# Substitutions in a minibinder against a BlaI/MecI/CopY family regulator

The target was a BlaI/MecI/CopY family transcriptional regulator from Enterococcus sp. HY326.

Target sequence: MDRLTKRERQILEVFWRTNQPLSIADVIEQDPDLNKNTVAAVVKKLFVNNLLEIGGIGYNKTALTRQYLPTISEEQFIAQEMSQDSLSKLVTNFIDTTKDMESLNELEKQILERKKLIKKDRN

Starting binder sequence: SSLTDREKGELIRELLRAANEARNPREPRRAAIAVLERFMRRYGDRMPEEAVELYERLKAAEQ

Co-folded model of the target and the binder:
């Protein structure tokens, strides 16, 4: 649900531009202004969030190195962002304009239930 | 013609429930599409433009 930062978007765009599995070193070769530690952290985040997947294993000198592929196309990612924006507008407009207290109370209840689940998920 | 506040509230709550039950990045999108299709069948022209726009964007994002 969280939006990508500019740097995260920049790195994911490298994968979309390249039609092959890329390692972290390959990403840096494509965009030399990027810092290695930053690329490694971002690739890990994108992988954990299912925006990248393992697409192969390669070699860096003599060491095995993971190679990644995007899980969705750039077009599909943009469409998902636009749908999130549309949902946010729909919700915000309703909250800002509704006079139905019962609907607001039910929304509050859903939020509180979700917060309880998040707290319990820690342990 | 537009939805009453109660009808809008129902739509919003169902969309948010669909989004919150995600076990899989695809599940909330499919559930939200189903909600919107049900409301569009029932309410037709009364549907908010923003909800129809959301539907179109969700359909475009479908893999």

All structures and binding effects here are computed predictions, so experiments might show otherwise.

## The helical patch around target S83 and L87

The first step was L54F in the binder's third helix, where leucine lay against target S83, S86 and L87. Predicted affinity was lower, and leucine stayed. The variant could not be placed reliably on the target, so its contacts were unknown, but a rigid ring may have been too bulky here.

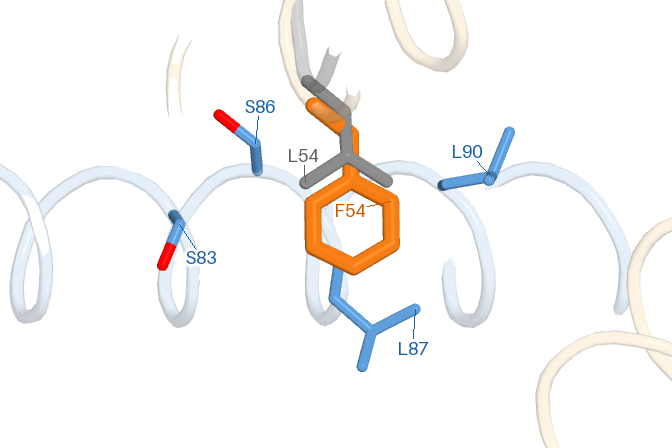
L54F, with the old side chain in gray, the new one in orange, and target S83, S86, L87 and L90 in blue. The close-ups each come from a single predicted structure, whose polar contacts are dashed; the text counts only contacts that most of the models share.

A19Q changed an alanine in the binder's first helix that had no consistent contact with the target. The calculation favored it, making this the best design so far. Glutamine only grazed target Q84 and L87, while binder R6 lost its salt bridge to target E102. The longer side chain may have extended the interface, though such light contact explained little.

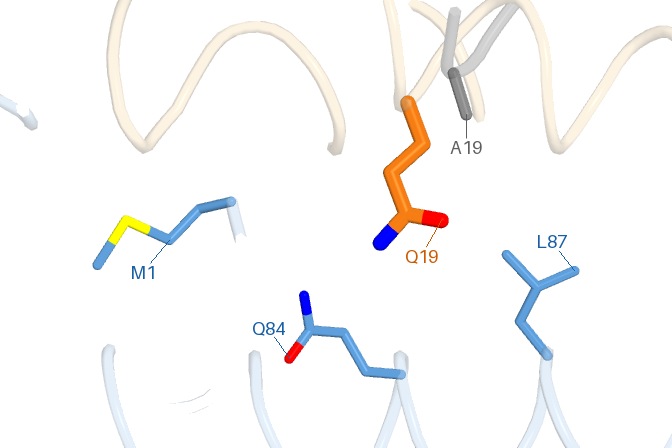
A19Q, shown with target M1, Q84 and L87.

Next came P28A, at a second-helix position that also lacked a steady partner on the target. Predicted affinity was higher, and the substitution was kept. Alanine made no steady contact either. Elsewhere, binder R57 gained a hydrogen bond to the backbone of target M82 and binder A61 met target Q80, both as in the starting design, while binder A51 left target L90. Proline cannot donate a backbone hydrogen bond, so replacing it may have helped indirectly by settling the helix.

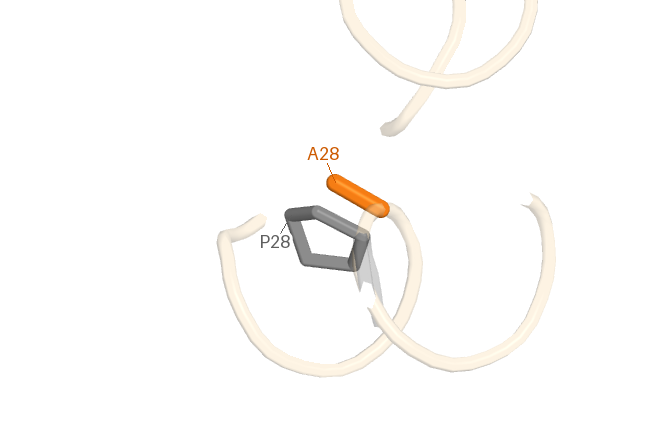
P28A, with no target residue near enough to be drawn.

R57W replaced a third-helix arginine that rested on target M82 and S83 and formed hydrogen bonds to S86 and the M82 backbone. It was favored by the calculation and joined the best design so far. Tryptophan gave up both bonds but covered target A79 as well as M82 and S83, and the backbone of binder L54 gained a hydrogen bond to target S86. A broad ring probably suited the nonpolar alanine and methionine better than a flexible, charged chain did.

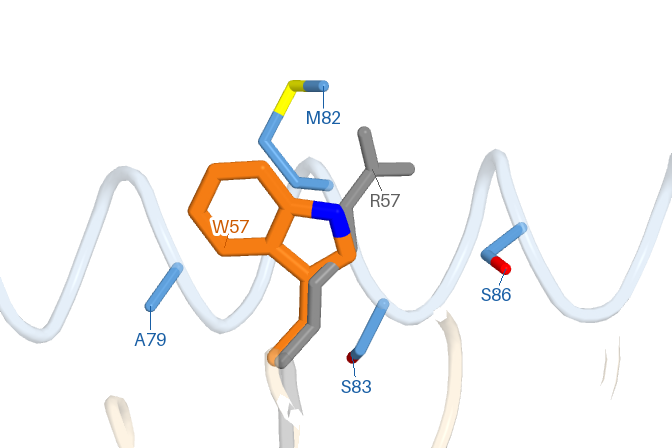
R57W beside target A79, M82, S83 and S86.

One turn back along that helix, E53V removed a glutamate that only brushed target S86. Predicted affinity was essentially unchanged, so glutamate remained. Valine touched the same serine just as lightly, suggesting that this position contributed little to the interface.

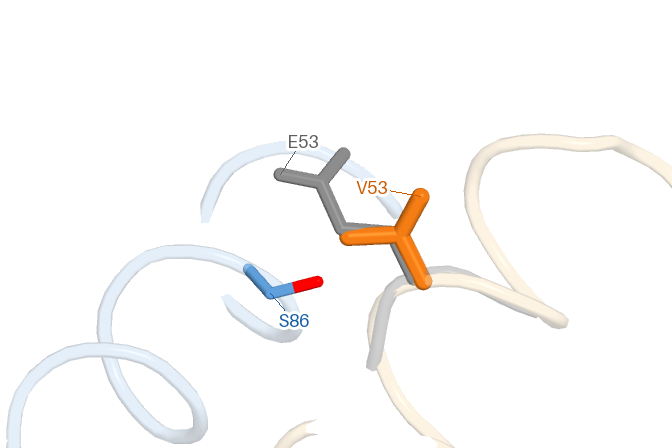
E53V, shown with target S86.

P25E replaced a second-helix proline with no lasting target contact. The calculation showed no clear preference, and the substitution was not kept at this step. Glutamate just reached target Q80, and the backbone bond from binder L54 to target S86 disappeared. Apparently these changes had little net effect.

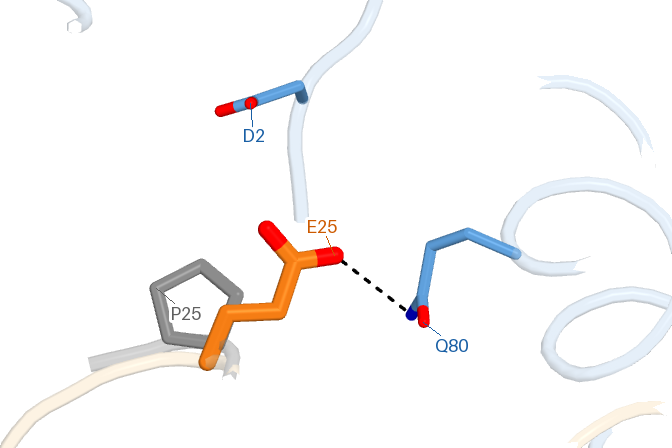
P25E, shown with target D2 and Q80.

L54M returned to the binder leucine lying on target S83, S86 and L87. Predicted affinity stayed about level, and leucine was retained. Methionine touched the same three residues, without the backbone bond to S86. Binder P48 and E50 gained contact with target L90, while binder R29 lost a hydrogen bond to target Q80. A flexible nonpolar chain could presumably adapt to a space that suited phenylalanine poorly.

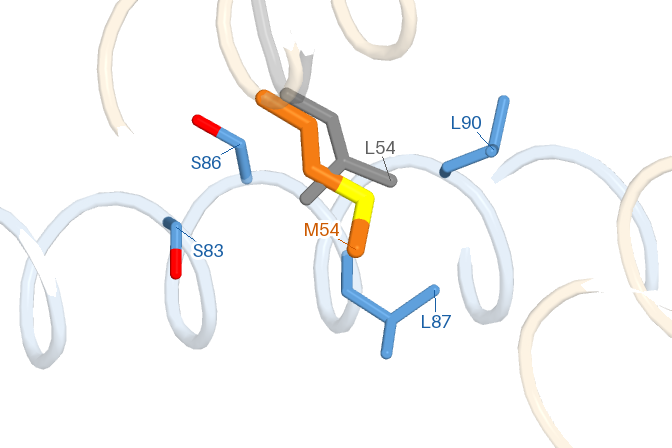
L54M among target S83, S86, L87 and L90.

## The rim of the interface

D5E/P25E/E62P changed three binder positions together. In the first helix, D5 had touched target T98 and formed hydrogen bonds to it and to the K99 backbone. Binder P25 had no steady contact, and E62, in the binder's terminal loop, skimmed target Q76. The combination had higher predicted affinity, and all three substitutions entered the best design so far.

Binder E5 kept the bond to target T98, lost the one to K99 and leaned on D100. Binder E25 lay against target M1 and hydrogen-bonded to its backbone, while binder P62 settled on target I72 and Q76. Added contact around the rim may explain the gain, but no single substitution could be credited, and P25E alone had made little difference.

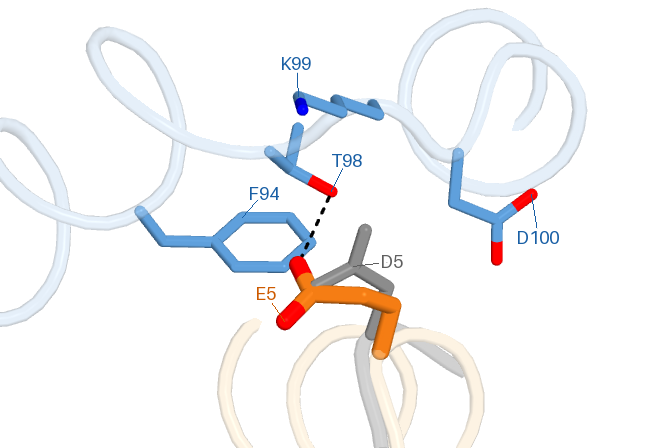
D5E, shown with target F94, T98, K99 and D100.

## The nonpolar face at target V91 and the patch at A79

I12E altered a first-helix isoleucine nestled among target L90, V91, F94 and L107. The calculation strongly disfavored it, and it was dropped. No dependable bound arrangement emerged. The likely cost was burying a charge among nonpolar side chains, which cannot replace the water that a carboxylate gives up.

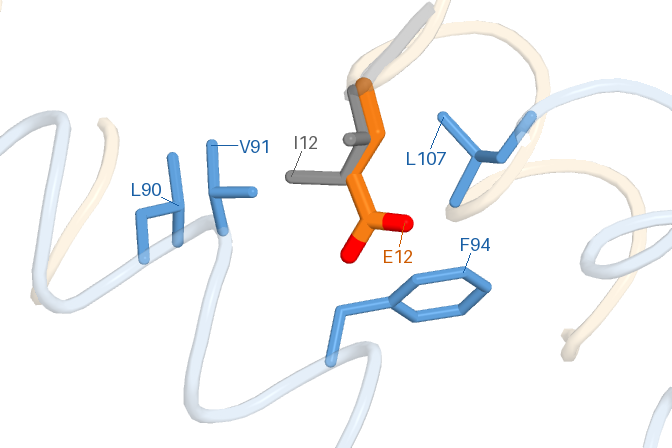
I12E, with the variant overlaid on the earlier design's pose beside target L90, V91, F94 and L107.

E25P/W57K/P62E restored two starting residues and put lysine at binder position 57. Beforehand, E25 had contacted target M1, W57 had covered target A79, M82 and S83, and P62 had touched target I72 and Q76. Predicted affinity was much lower, so none of the three was adopted.

Binder P25 still touched target M1 but without the hydrogen bond, and the backbone of binder E62 bonded to target Q76. Lysine kept target M82 and S83 and bonded to S86, but did not reach A79. Binder Q19 also gained a hydrogen bond to target Q84, while binder R29 stopped packing against target Q80. Losing the ring plausibly mattered, although this step could not separate the three effects.

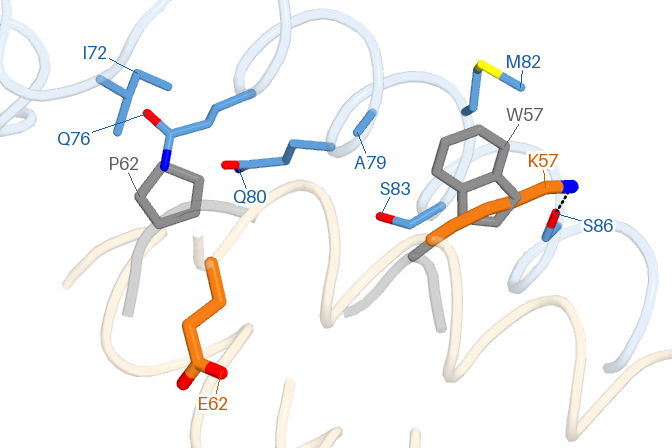
W57K/P62E, shown with target I72, Q76, A79, Q80, M82, S83 and S86.

L15H exchanged a first-helix leucine that sat against target L87. It was heavily disfavored by the calculation and discarded. Histidine still touched L87, but binder L16 lost target V91, binder Q19 lost target L87, and binder R29 lost its bond to target Q80. New hydrogen bonds from binder E5 and R13, to the target's K99 backbone and S103 respectively, evidently did not compensate. A polar ring probably matched the target leucine poorly and disturbed the neighboring packing.

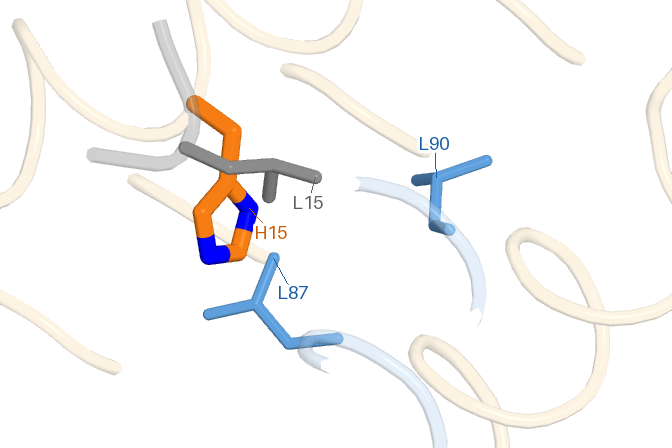
L15H beside target L87 and L90.

R13P replaced a first-helix arginine that lay along target E106 and L107, with a backbone hydrogen bond to target Q110. Predicted affinity was lower, and arginine stayed. Proline kept the L107 contact and the bond but lost E106, and binder L15 and Q19 both came away from target L87. Binder E5 and G9 gained hydrogen bonds, and binder R17 formed a salt bridge with target E106. Proline may have distorted the helix enough to outweigh those additions.

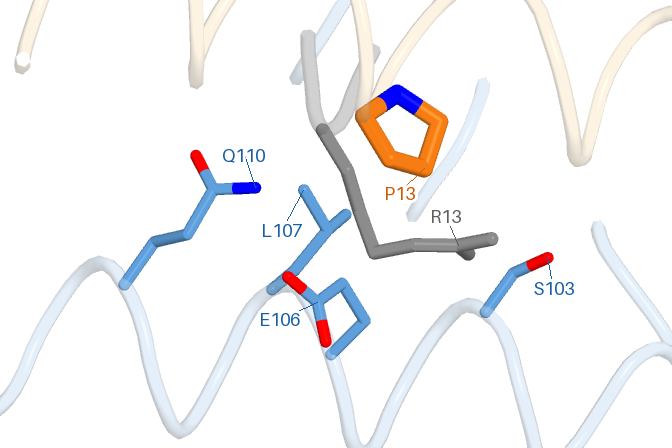
R13P, shown with target S103, E106, L107 and Q110.

In the binder's terminal loop, A61K changed an alanine tucked against target A79 and Q80. The calculation disfavored it by a wide margin, leaving alanine in place. The variant had no trustworthy placement to inspect, but a site that fitted a methyl group may have lacked room for a long, charged chain.

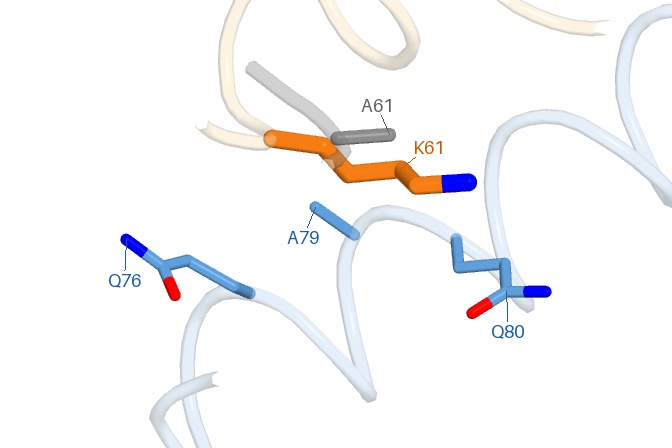
A61K, shown with target Q76, A79 and Q80.

I12F put an aromatic ring in place of the binder isoleucine touching target L90, V91, F94 and L107. Predicted affinity was far lower, and the substitution was set aside. Phenylalanine kept all of those partners except L90. Binder L16 gained target L107, but binder R13 lost it, binder K8 left target F94, and binder E5 lost its bond to target T98. Being nonpolar was apparently not enough, since size and shape seemed to matter too.

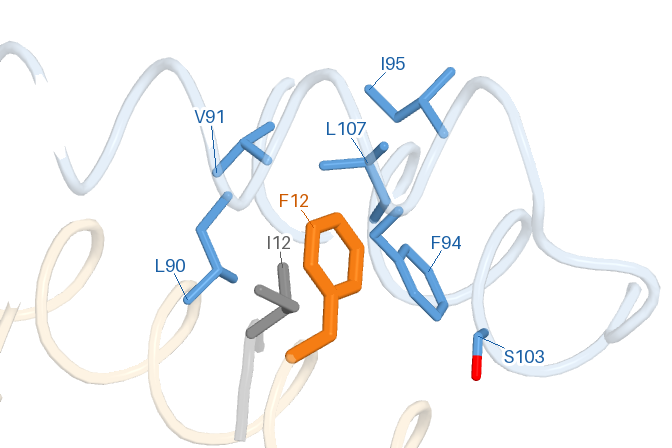
I12F among target L90, V91, F94, I95, S103 and L107.

I12Y replaced the same isoleucine, within the same nonpolar cluster, with tyrosine. This too was strongly disfavored by the calculation and was not kept. The binder shifted on the target, tyrosine touched only target L90, and binder Q19 lost target L87. Tyrosine probably combined the two difficulties already suggested here, excess bulk and a polar group that is costly to bury.

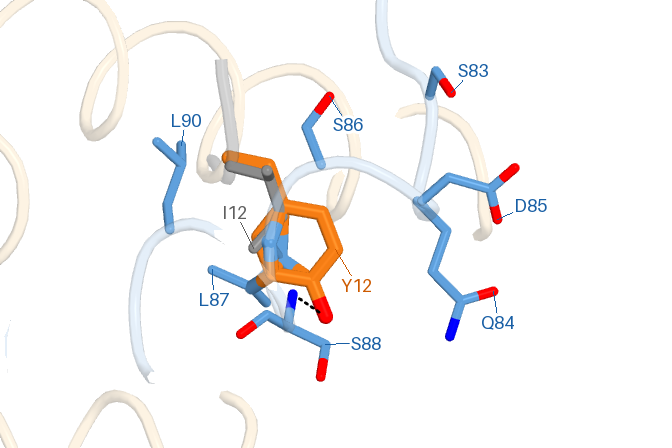
I12Y, with the old binder overlaid on the new pose beside target S83, Q84, D85, S86, L87, S88 and L90.

W57R restored the starting arginine where the binder's tryptophan covered target A79, M82 and S83. Predicted affinity was much lower than for the best design so far, so tryptophan remained. Arginine touched target M82 and bonded to S86, but no longer lay on A79 or S83. Binder E25 also lost its bond to target M1, and binder R29 lost contact with target Q80. Together with R57W, this suggested that broad packing here was worth more than a hydrogen bond to the serine.

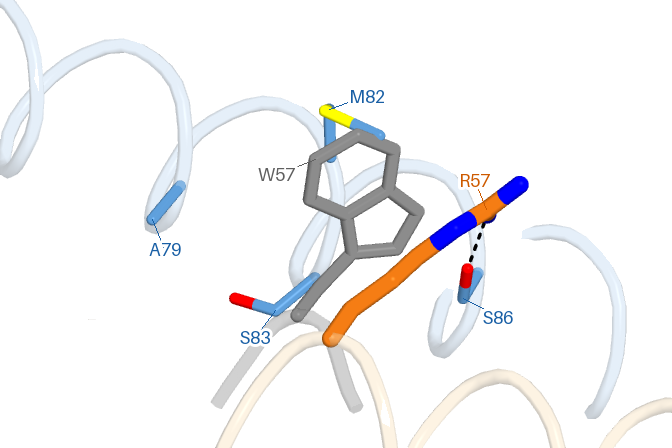
W57R beside target A79, M82, S83 and S86.

## The whole interface

The best design overall carried D5E/A19Q/P25E/P28A/R57W/E62P. Its predicted affinity was far higher than that of the starting design, and its interface was modelled with confidence.

Final binder sequence: SSLTEREKGELIRELLRAQNEARNEREARRAAIAVLERFMRRYGDRMPEEAVELYEWLKAAPQ

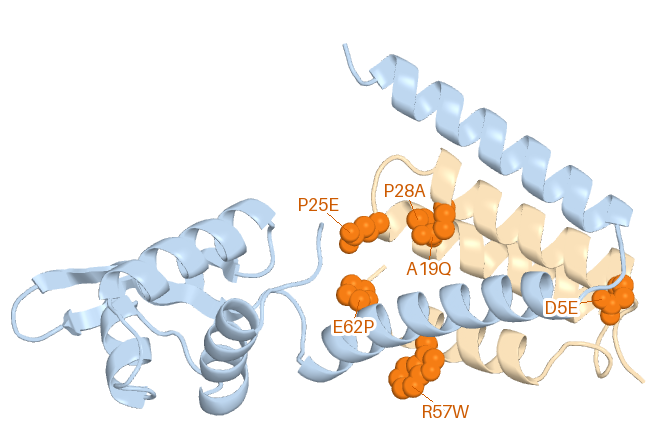
The final complex, with the target in pale blue, the binder in pale orange and the side chains that differ from the start as orange spheres.

The predictions favored a binder with closely fitted nonpolar side chains on two neighboring target surfaces. Against target L87, L90, V91, F94 and L107, they preferred isoleucine at binder position 12 and leucine at 15, with arginine rather than proline at 13. Along target A79 to L87, they preferred tryptophan at binder position 57, leucine or methionine at 54, and a small alanine at 61. Toward the edges, binder Q19 and A28 were each favored, while E5, E25 and P62 were supported only as a group.

The calculation argued against charged or aromatic residues at binder position 12, histidine at 15, phenylalanine at 54, arginine at 57 and lysine at 61. Where central packing was lost, new hydrogen bonds or salt bridges did not restore predicted affinity.